# Nanobody mutations against a Tox-REase-5 domain

The target is a Tox-REase-5 domain-containing protein from the Rhodococcus erythropolis group.

Target sequence: DITLLASERGQSQSVATGSFLSRRRQEIASMFDQNGNLTPNAAFQQLVTGVDPAFTYYLPAPFRPTGRISIDNWIRELNILQEVKGNYDMLFRPHVPDFMRDNIVDGMLEQAERQVRAIALAGSDAHLQWVFLQEQAAQIMEDAFDEVIGLENINIIVFGGE

Starting nanobody, numbered sequentially along the chain: QVQLVETGGGLVQAGGSLRLSCAASGNISNIVLTGWFRQAPGKQRELVAAIDDDGNTNYADSVKGRFTISRDNTKGSVYLQMNSLKPEDTAVYYCAALQRVGKKLYHEYWGRGTQVTVSS

Backbone model:
Amino acid sequence: DITLLASERGQSQSVATGSFLSRRRQEIASMFDQNGNLTPNAAFQQLVTGVDPAFTYYLPAPFRPTGRISIDNWIRELNILQEVKGNYDMLFRPHVPDFMRDNIVDGMLEQAERQVRAIALAGSDAHLQWVFLQEQAAQIMEDAFDEVIGLENINIIVFGGE
Amino acid sequence: QVQLVETGGGLVQAGGSLRLSCAASGNISNIVLTGWFRQAPGKQRELVAAIDDDGNTNYADSVKGRFTISRDNTKGSVYLQMNSLKPEDTAVYYCAALQRVGKKLYHEYWGRGTQVTVSS
């Protein structure tokens, strides 16, 4: 149902609540290797979003020390906000200690909670998508989001295309 | 798995028309959204048009009135009729589709793209 995945057609929200801006220098530096090429995860993010990974969509977030949170992309015409997750083998690789997996899951839950809160504070009807490279990571996080009030409506996308 | 193949791109004079086709193959059940995106060199990729399984459509403001997205329900192919083309429409055009595979779990597929070049 495209309506559930997009904003209401023809309605103006018109309140400008976010902006594409350059990331912080430290974040940008981590996206490139020594030769100036994108890391695999940054390349995947660019493949999914079509956005230069040095830029991100910032939303106001007064509850944060920086006053803002980031989401990797906004598809304006559908009012869809996208967060992209590349390689997260540690979520499902055999023999990974439970506490390591739990730390990763908890970090993603915290990120999602901040995003959902910022979207709500903006008064936005945007749909939040989390786009995963790996289906196993997506399934783990779908289960985790279903257990947390307020995160159960995040759409989980597995990127696959030939 | 779903494979998407775009056809119909090419070189056209400003004011001309092109029709892009997106053919889907493989396990194409439960595709809930198909759309066309475009990306010009040095620019962000942008949505051009989308059509859902109910036939609802969305268009970028820059193409409203000139482009029409449609679906052949018999073949499952999705088309983009592009009229009154402008040099600013020059880009690689990608077909993308969203397939529902669970309650809130989806798979997203992209084609390899087709070049559209509009000369002045």

All structures and outcomes here are computed predictions, not experimental measurements.

## 1. Leu33Ser and Lys104Pro

What do Leu33Ser in CDR1 and Lys104Pro in CDR3 do to predicted affinity?

Result: They reduce it sharply, and no reliable pose emerges. In the parent, the best design so far, Leu33 grazes target Leu78, while Lys104 contacts target Glu152 and pairs backbones with target Ile156. Proline lacks an amide hydrogen and may disrupt that pairing, though neither mutation is tested alone.

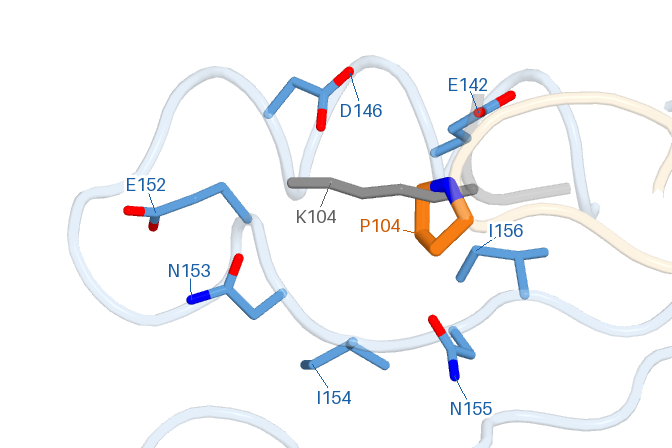
Lys104Pro laid onto the parent's pose near target Glu152 and Ile156, with the old side chain gray, the new one orange and target residues blue. In every panel, a dashed line is a polar contact in that particular model; the text goes by what most predictions agree on, which may be fewer bonds.

## 2. Gly102Arg

If we make Gly102Arg in CDR3, do we lose predicted affinity?

Result: No, we gain it. Glycine has no lasting target contact, whereas the long, positive arginine forms a salt bridge with Glu142 on a target helix. This mutant becomes the parent.

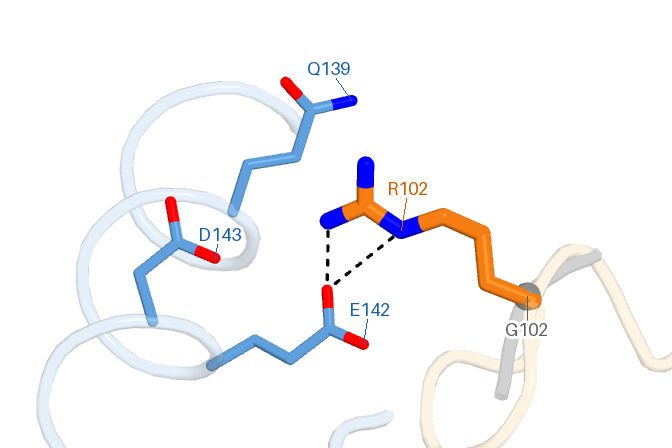
Gly102Arg near target Gln139, Glu142 and Asp143.

## 3. Leu33Asn and Glu108Asp

Is Leu33Asn with Glu108Asp in CDR3 predicted to bind better, worse or equivalently?

Result: Worse. Leu33 rests against target Ile2 and Leu5, while polar asparagine only brushes Leu5 and Ala6. Asp108 keeps the backbone bonds to target Val158 and Gly160 and adds contacts, but the pose shifts. Lost hydrophobic packing may contribute, and the parent stays.

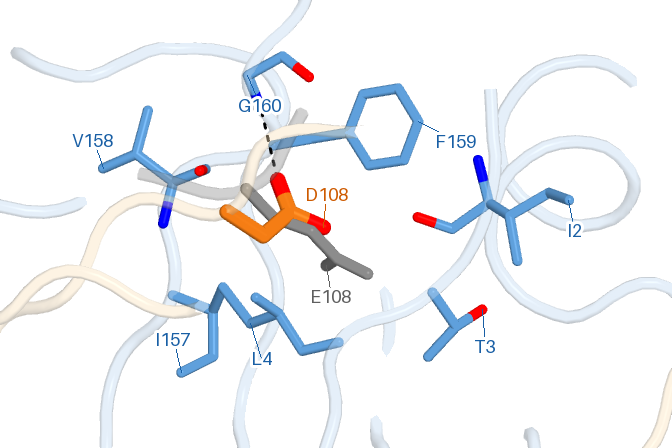
Glu108Asp near target Leu4, Ile157, Phe159 and Gly160.

## 4. Arg102Ser

Is Arg102Ser predicted to be affinity-enhancing, affinity-reducing or affinity-neutral?

Result: Affinity-reducing. Serine hydrogen-bonds to target Glu142, but a neutral hydroxyl apparently cannot replace the salt bridge. Arg102 stays.

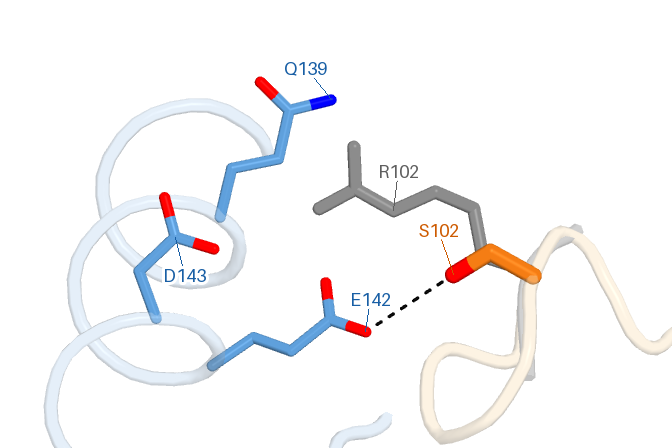
Arg102Ser near target Gln139 and Glu142.

## 5. Lys104Arg

What does Lys104Arg do to predicted affinity?

Result: It leaves it about the same. Both residues form a salt bridge with target Asp146 and hydrogen-bond to the target backbone at Glu152 and Ile156. Arginine's extra bond to the backbone of target Leu151 brings no clear benefit, so Lys104 stays.

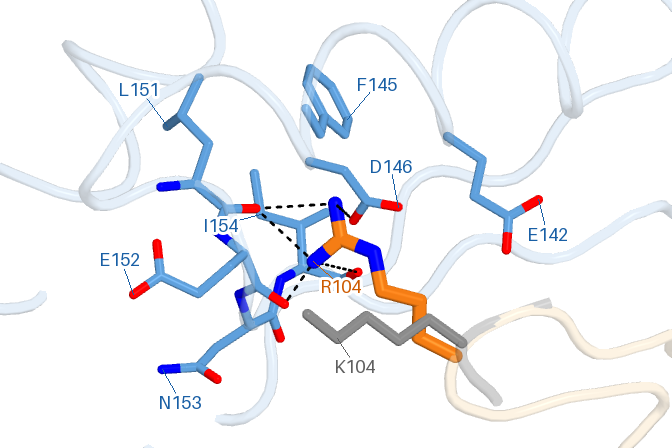
Lys104Arg near target Asp146, Leu151 and Glu152.

## 6. Arg102Leu

If we make Arg102Leu, do we lose predicted affinity?

Result: Yes, it falls. Leucine gives up the salt bridge with target Glu142 and finds no stable contact. Glycine, serine and leucine all trail arginine, suggesting that charge matters here. Arg102 stays.

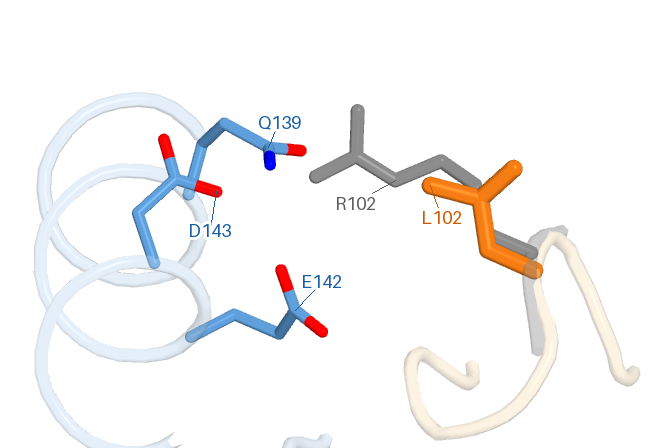
Arg102Leu near target Glu142 and Asp143.

## 7. His107Tyr

Is His107Tyr in CDR3 predicted to give a better, worse or equivalent binder?

Result: A better binder. Like histidine, tyrosine hydrogen-bonds to target Glu135 and lies against target Val158. It loses contact with target Gly161 but also packs against Glu135, so the larger ring probably fits this spot better. This mutant becomes the parent.

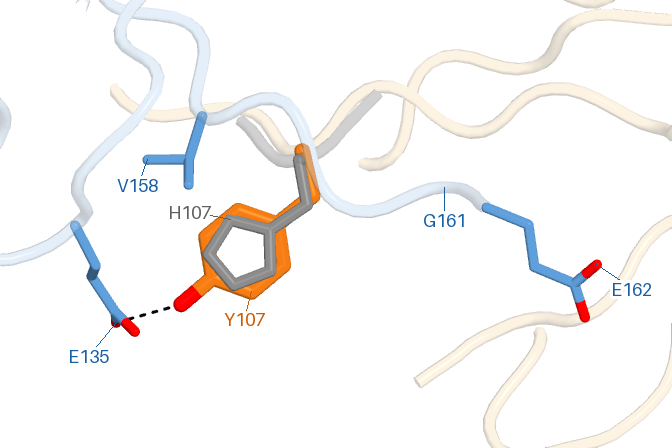
His107Tyr near target Glu135, Val158 and Gly161.

## 8. Tyr107Leu

Does the prediction class Tyr107Leu as affinity-enhancing, affinity-reducing or affinity-neutral?

Result: Affinity-reducing. Leucine still touches target Val158 but loses both the hydrogen bond and the packing with target Glu135. Hydrophobic contact alone seems insufficient, and Tyr107 stays.

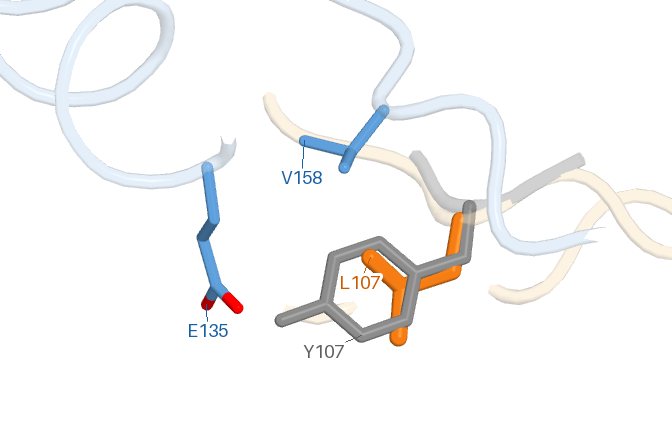
Tyr107Leu near target Glu135 and Val158.

## 9. Tyr109His

How does Tyr109His in CDR3 affect predicted affinity?

Result: It reduces it. Tyrosine lies against target Gly160, whereas histidine only skims Gly160 and Gly161. Glycines leave backbone exposed, which the larger ring may cover better. Tyr109 stays.

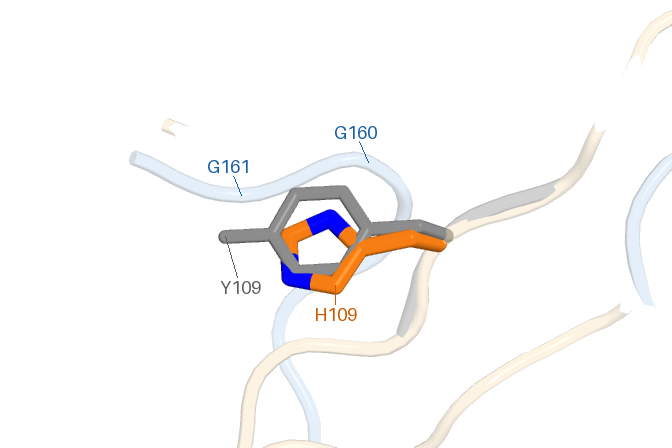
Tyr109His near target Gly160 and Gly161.

## 10. Ala50Asn and Glu108Phe

If we make Ala50Asn in CDR2 together with Glu108Phe, do we lose predicted affinity?

Result: Yes, it falls steeply. Position 50 trades packing on target Leu78 for a hydrogen bond to the backbone of target Leu5. Phe108 keeps its backbone bonds and adds contacts with target Leu4, Leu5 and Phe159. However, binder Leu47 loses target Ile75, and binder Glu46 comes close to the like-charged target Glu77. These side effects may outweigh the new packing, and the parent stays.

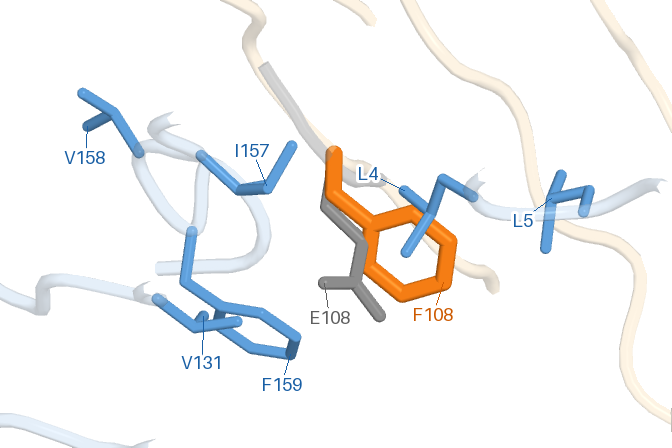
Glu108Phe near target Leu4, Leu5, Ile157 and Phe159.

## 11. Tyr107Asp

Should we expect a better, worse or equivalent binder from Tyr107Asp?

Result: A much worse one is predicted, with no dependable pose. Aspartate removes the ring that covers target Val158 and would put negative charge beside target Glu135, making repulsion a likely cause. Tyr107 stays.

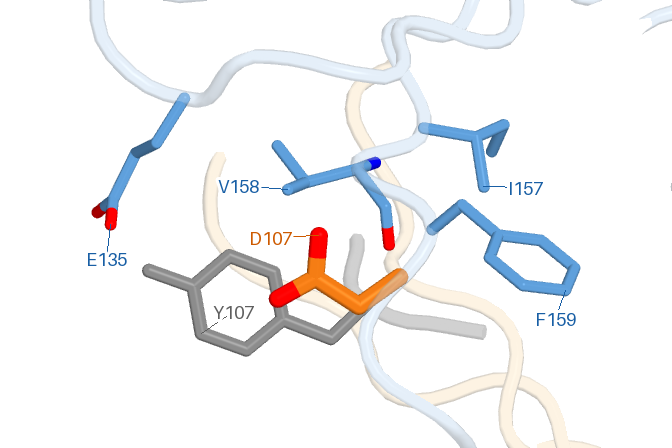
Tyr107Asp laid onto the parent's pose near target Glu135 and Val158.

## 12. Leu33Tyr and Leu98Glu

Is Leu33Tyr with Leu98Glu in CDR3 predicted to enhance affinity, reduce it or be neutral?

Result: It is strongly affinity-reducing. Position 33 loses target Leu5 and just reaches target Leu78. Position 98 exchanges packing on target Ile2 and Ile157 for a hydrogen bond to target Gln129. This hydrophobic patch probably suits leucines better, though the two effects cannot be separated. The parent stays.

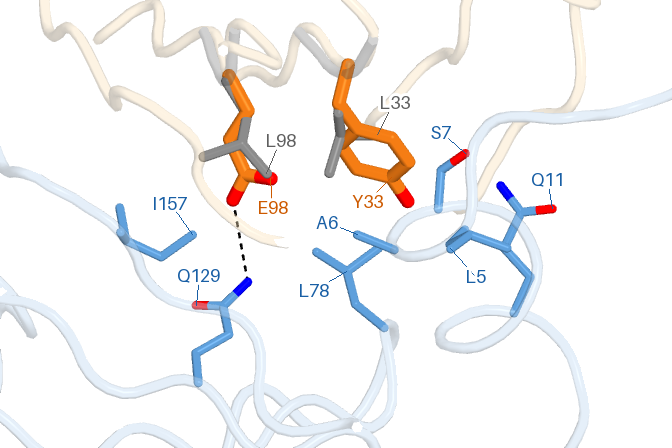
Leu98Glu and Leu33Tyr near target Leu5, Leu78, Gln129 and Ile157.

## 13. Leu33Gln and Asn56Trp

What do Leu33Gln and, in CDR2, Asn56Trp do to predicted affinity?

Result: They reduce it greatly. Position 33 moves from target Leu5 to Ile2. Where Asn56 hardly meets Leu5, tryptophan presses against target Ala6 and Arg9. The pose shifts, and binder Leu47 loses target Ile75. Either added bulk or the missing leucine could be responsible, and the parent stays.

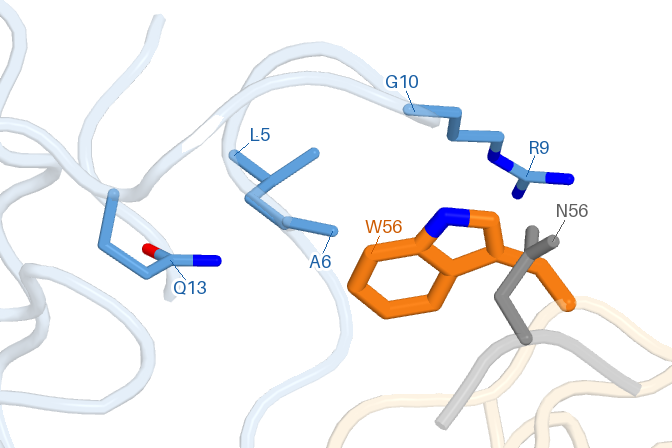
Asn56Trp near target Leu5, Ala6 and Arg9.

## 14. Asn58Lys and Leu105Arg

If we make Asn58Lys in CDR2 and Leu105Arg in CDR3, do we lose predicted affinity?

Result: No, we gain it. Arg105 keeps leucine's contact with target Ile156 and adds salt bridges to target Glu135 and Glu142, plus a hydrogen bond to target Gln139. Position 58 keeps target Leu78, swaps target Leu5 for Leu4 and loses a hydrogen bond to the backbone of target Glu77. Charge complementarity plausibly helps, but neither mutation is isolated. Both enter the new parent.

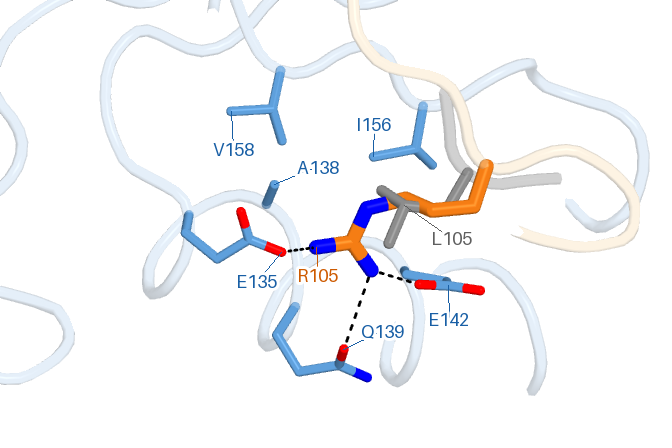
Leu105Arg near target Glu135, Gln139, Glu142 and Ile156.

## 15. Lys104Pro and Tyr106Thr

Is Lys104Pro with Tyr106Thr in CDR3 predicted to bind better, worse or equivalently?

Result: Far worse. Proline loses the salt bridge to target Asp146 and the hydrogen bond to the backbone of target Glu152. Threonine keeps target Ile157 and Val158 but loses tyrosine's packing on target Ile2 and Asn155. Both positions lose their backbone bonds to target Ile156, suggesting that the strand pairing frays. The parent stays.

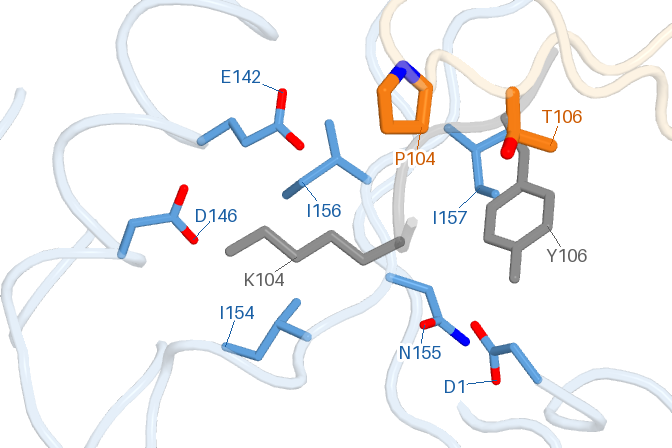
Tyr106Thr and Lys104Pro near target Asp146, Asn155, Ile156 and Ile157.

## 16. Asn56Gly

Is Asn56Gly expected to be affinity-enhancing, affinity-reducing or affinity-neutral?

Result: Roughly neutral in the prediction. Asparagine's contact with target Leu5 disappears, while binder Asp61 gains a salt bridge with target Arg76. The lost contact seems minor or compensated, and Asn56 stays.

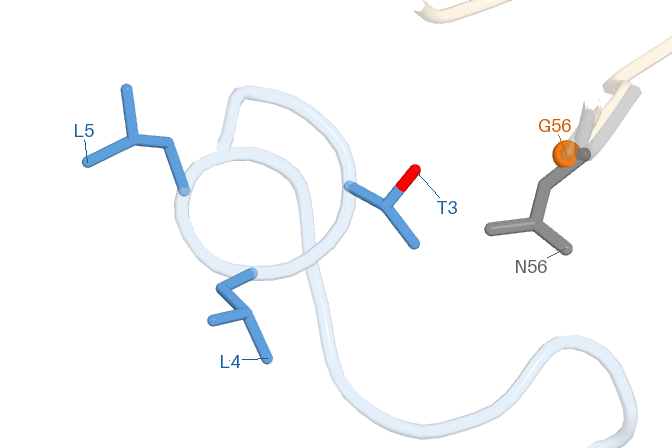
Asn56Gly near target Leu4 and Leu5.

## 17. Ile51Met and Tyr59Asp

What do Ile51Met and Tyr59Asp, both in CDR2, do to predicted affinity?

Result: They leave it essentially alone. Position 51 grazes target Leu4 before and Leu5 after, and position 59 scarcely reaches target Glu77 in either form. Both appear peripheral, and the parent stays.

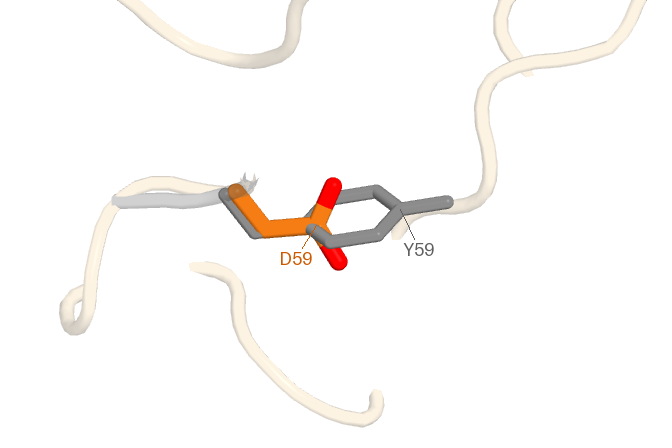
Tyr59Asp, with no target residue close enough to be drawn.

## 18. Asn56Asp

If we make Asn56Asp, do we lose predicted affinity?

Result: No, it is about the same. Aspartate, like glycine, loses the contact with target Leu5, suggesting that this contact contributes little. Asn56 stays.

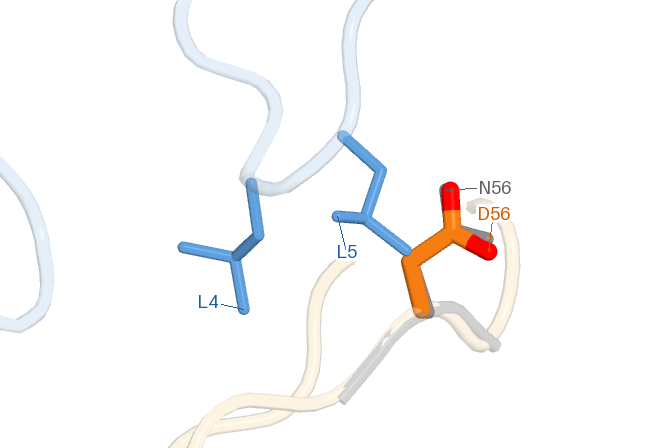
Asn56Asp near target Leu4 and Leu5.

## What the target wants

The best design is mutant 14, carrying Asn58Lys, Gly102Arg, Leu105Arg and His107Tyr. It is predicted to bind far better than the start, with a confidently modelled interface.

Final sequence: QVQLVETGGGLVQAGGSLRLSCAASGNISNIVLTGWFRQAPGKQRELVAAIDDDGNTKYADSVKGRFTISRDNTKGSVYLQMNSLKPEDTAVYYCAALQRVRKKRYYEYWGRGTQVTVSS

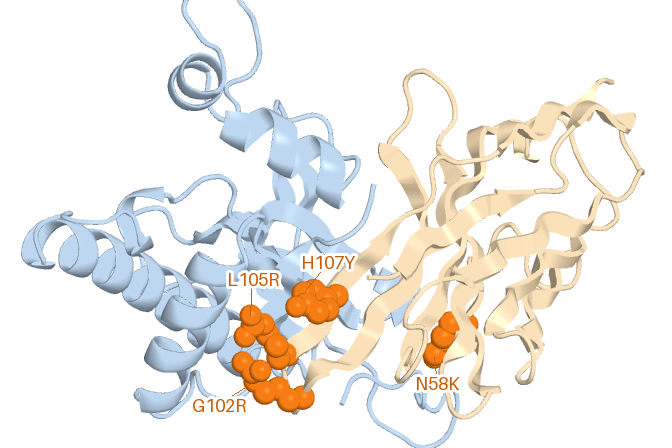
The final complex, with the target pale blue, the binder pale orange and side chains that differ from the start as orange spheres.

The predictions favor a CDR3 that pairs like a strand with target Ile156, Val158 and Gly160, through the backbones of binder positions 104, 106 and 108. From there, positive side chains reach the target's acidic helix: Arg102 meets Glu142, Arg105 meets Glu135 and Glu142, and lysine or arginine at 104 meets Asp146. Tyrosine is preferred at binder 107, where it both packs and hydrogen-bonds, and it beats histidine at 109.

Hydrophobic contacts complete the modelled interface. Binder Leu33, Leu98 and Tyr106 cover target Leu4, Ile2 and Ile157, while Phe37, Leu47, Ala50 and Lys58 meet the patch around target Ile75 and Leu78. The binder's framework also contributes, untested here, through Arg45 at target Val48 and Gly50, and Trp110 at target Phe159. Binder positions 51 and 59 tolerate the paired change tried, and 56 accepts small residues.

The predictions disfavor uncharged residues at binder 102 and leucine or, especially, aspartate at 107. Every mutant that puts proline at 104 or replaces Leu33, Ala50, Leu98, Tyr106 or Glu108 also fares worse, but each carries two mutations, so these warnings are less certain.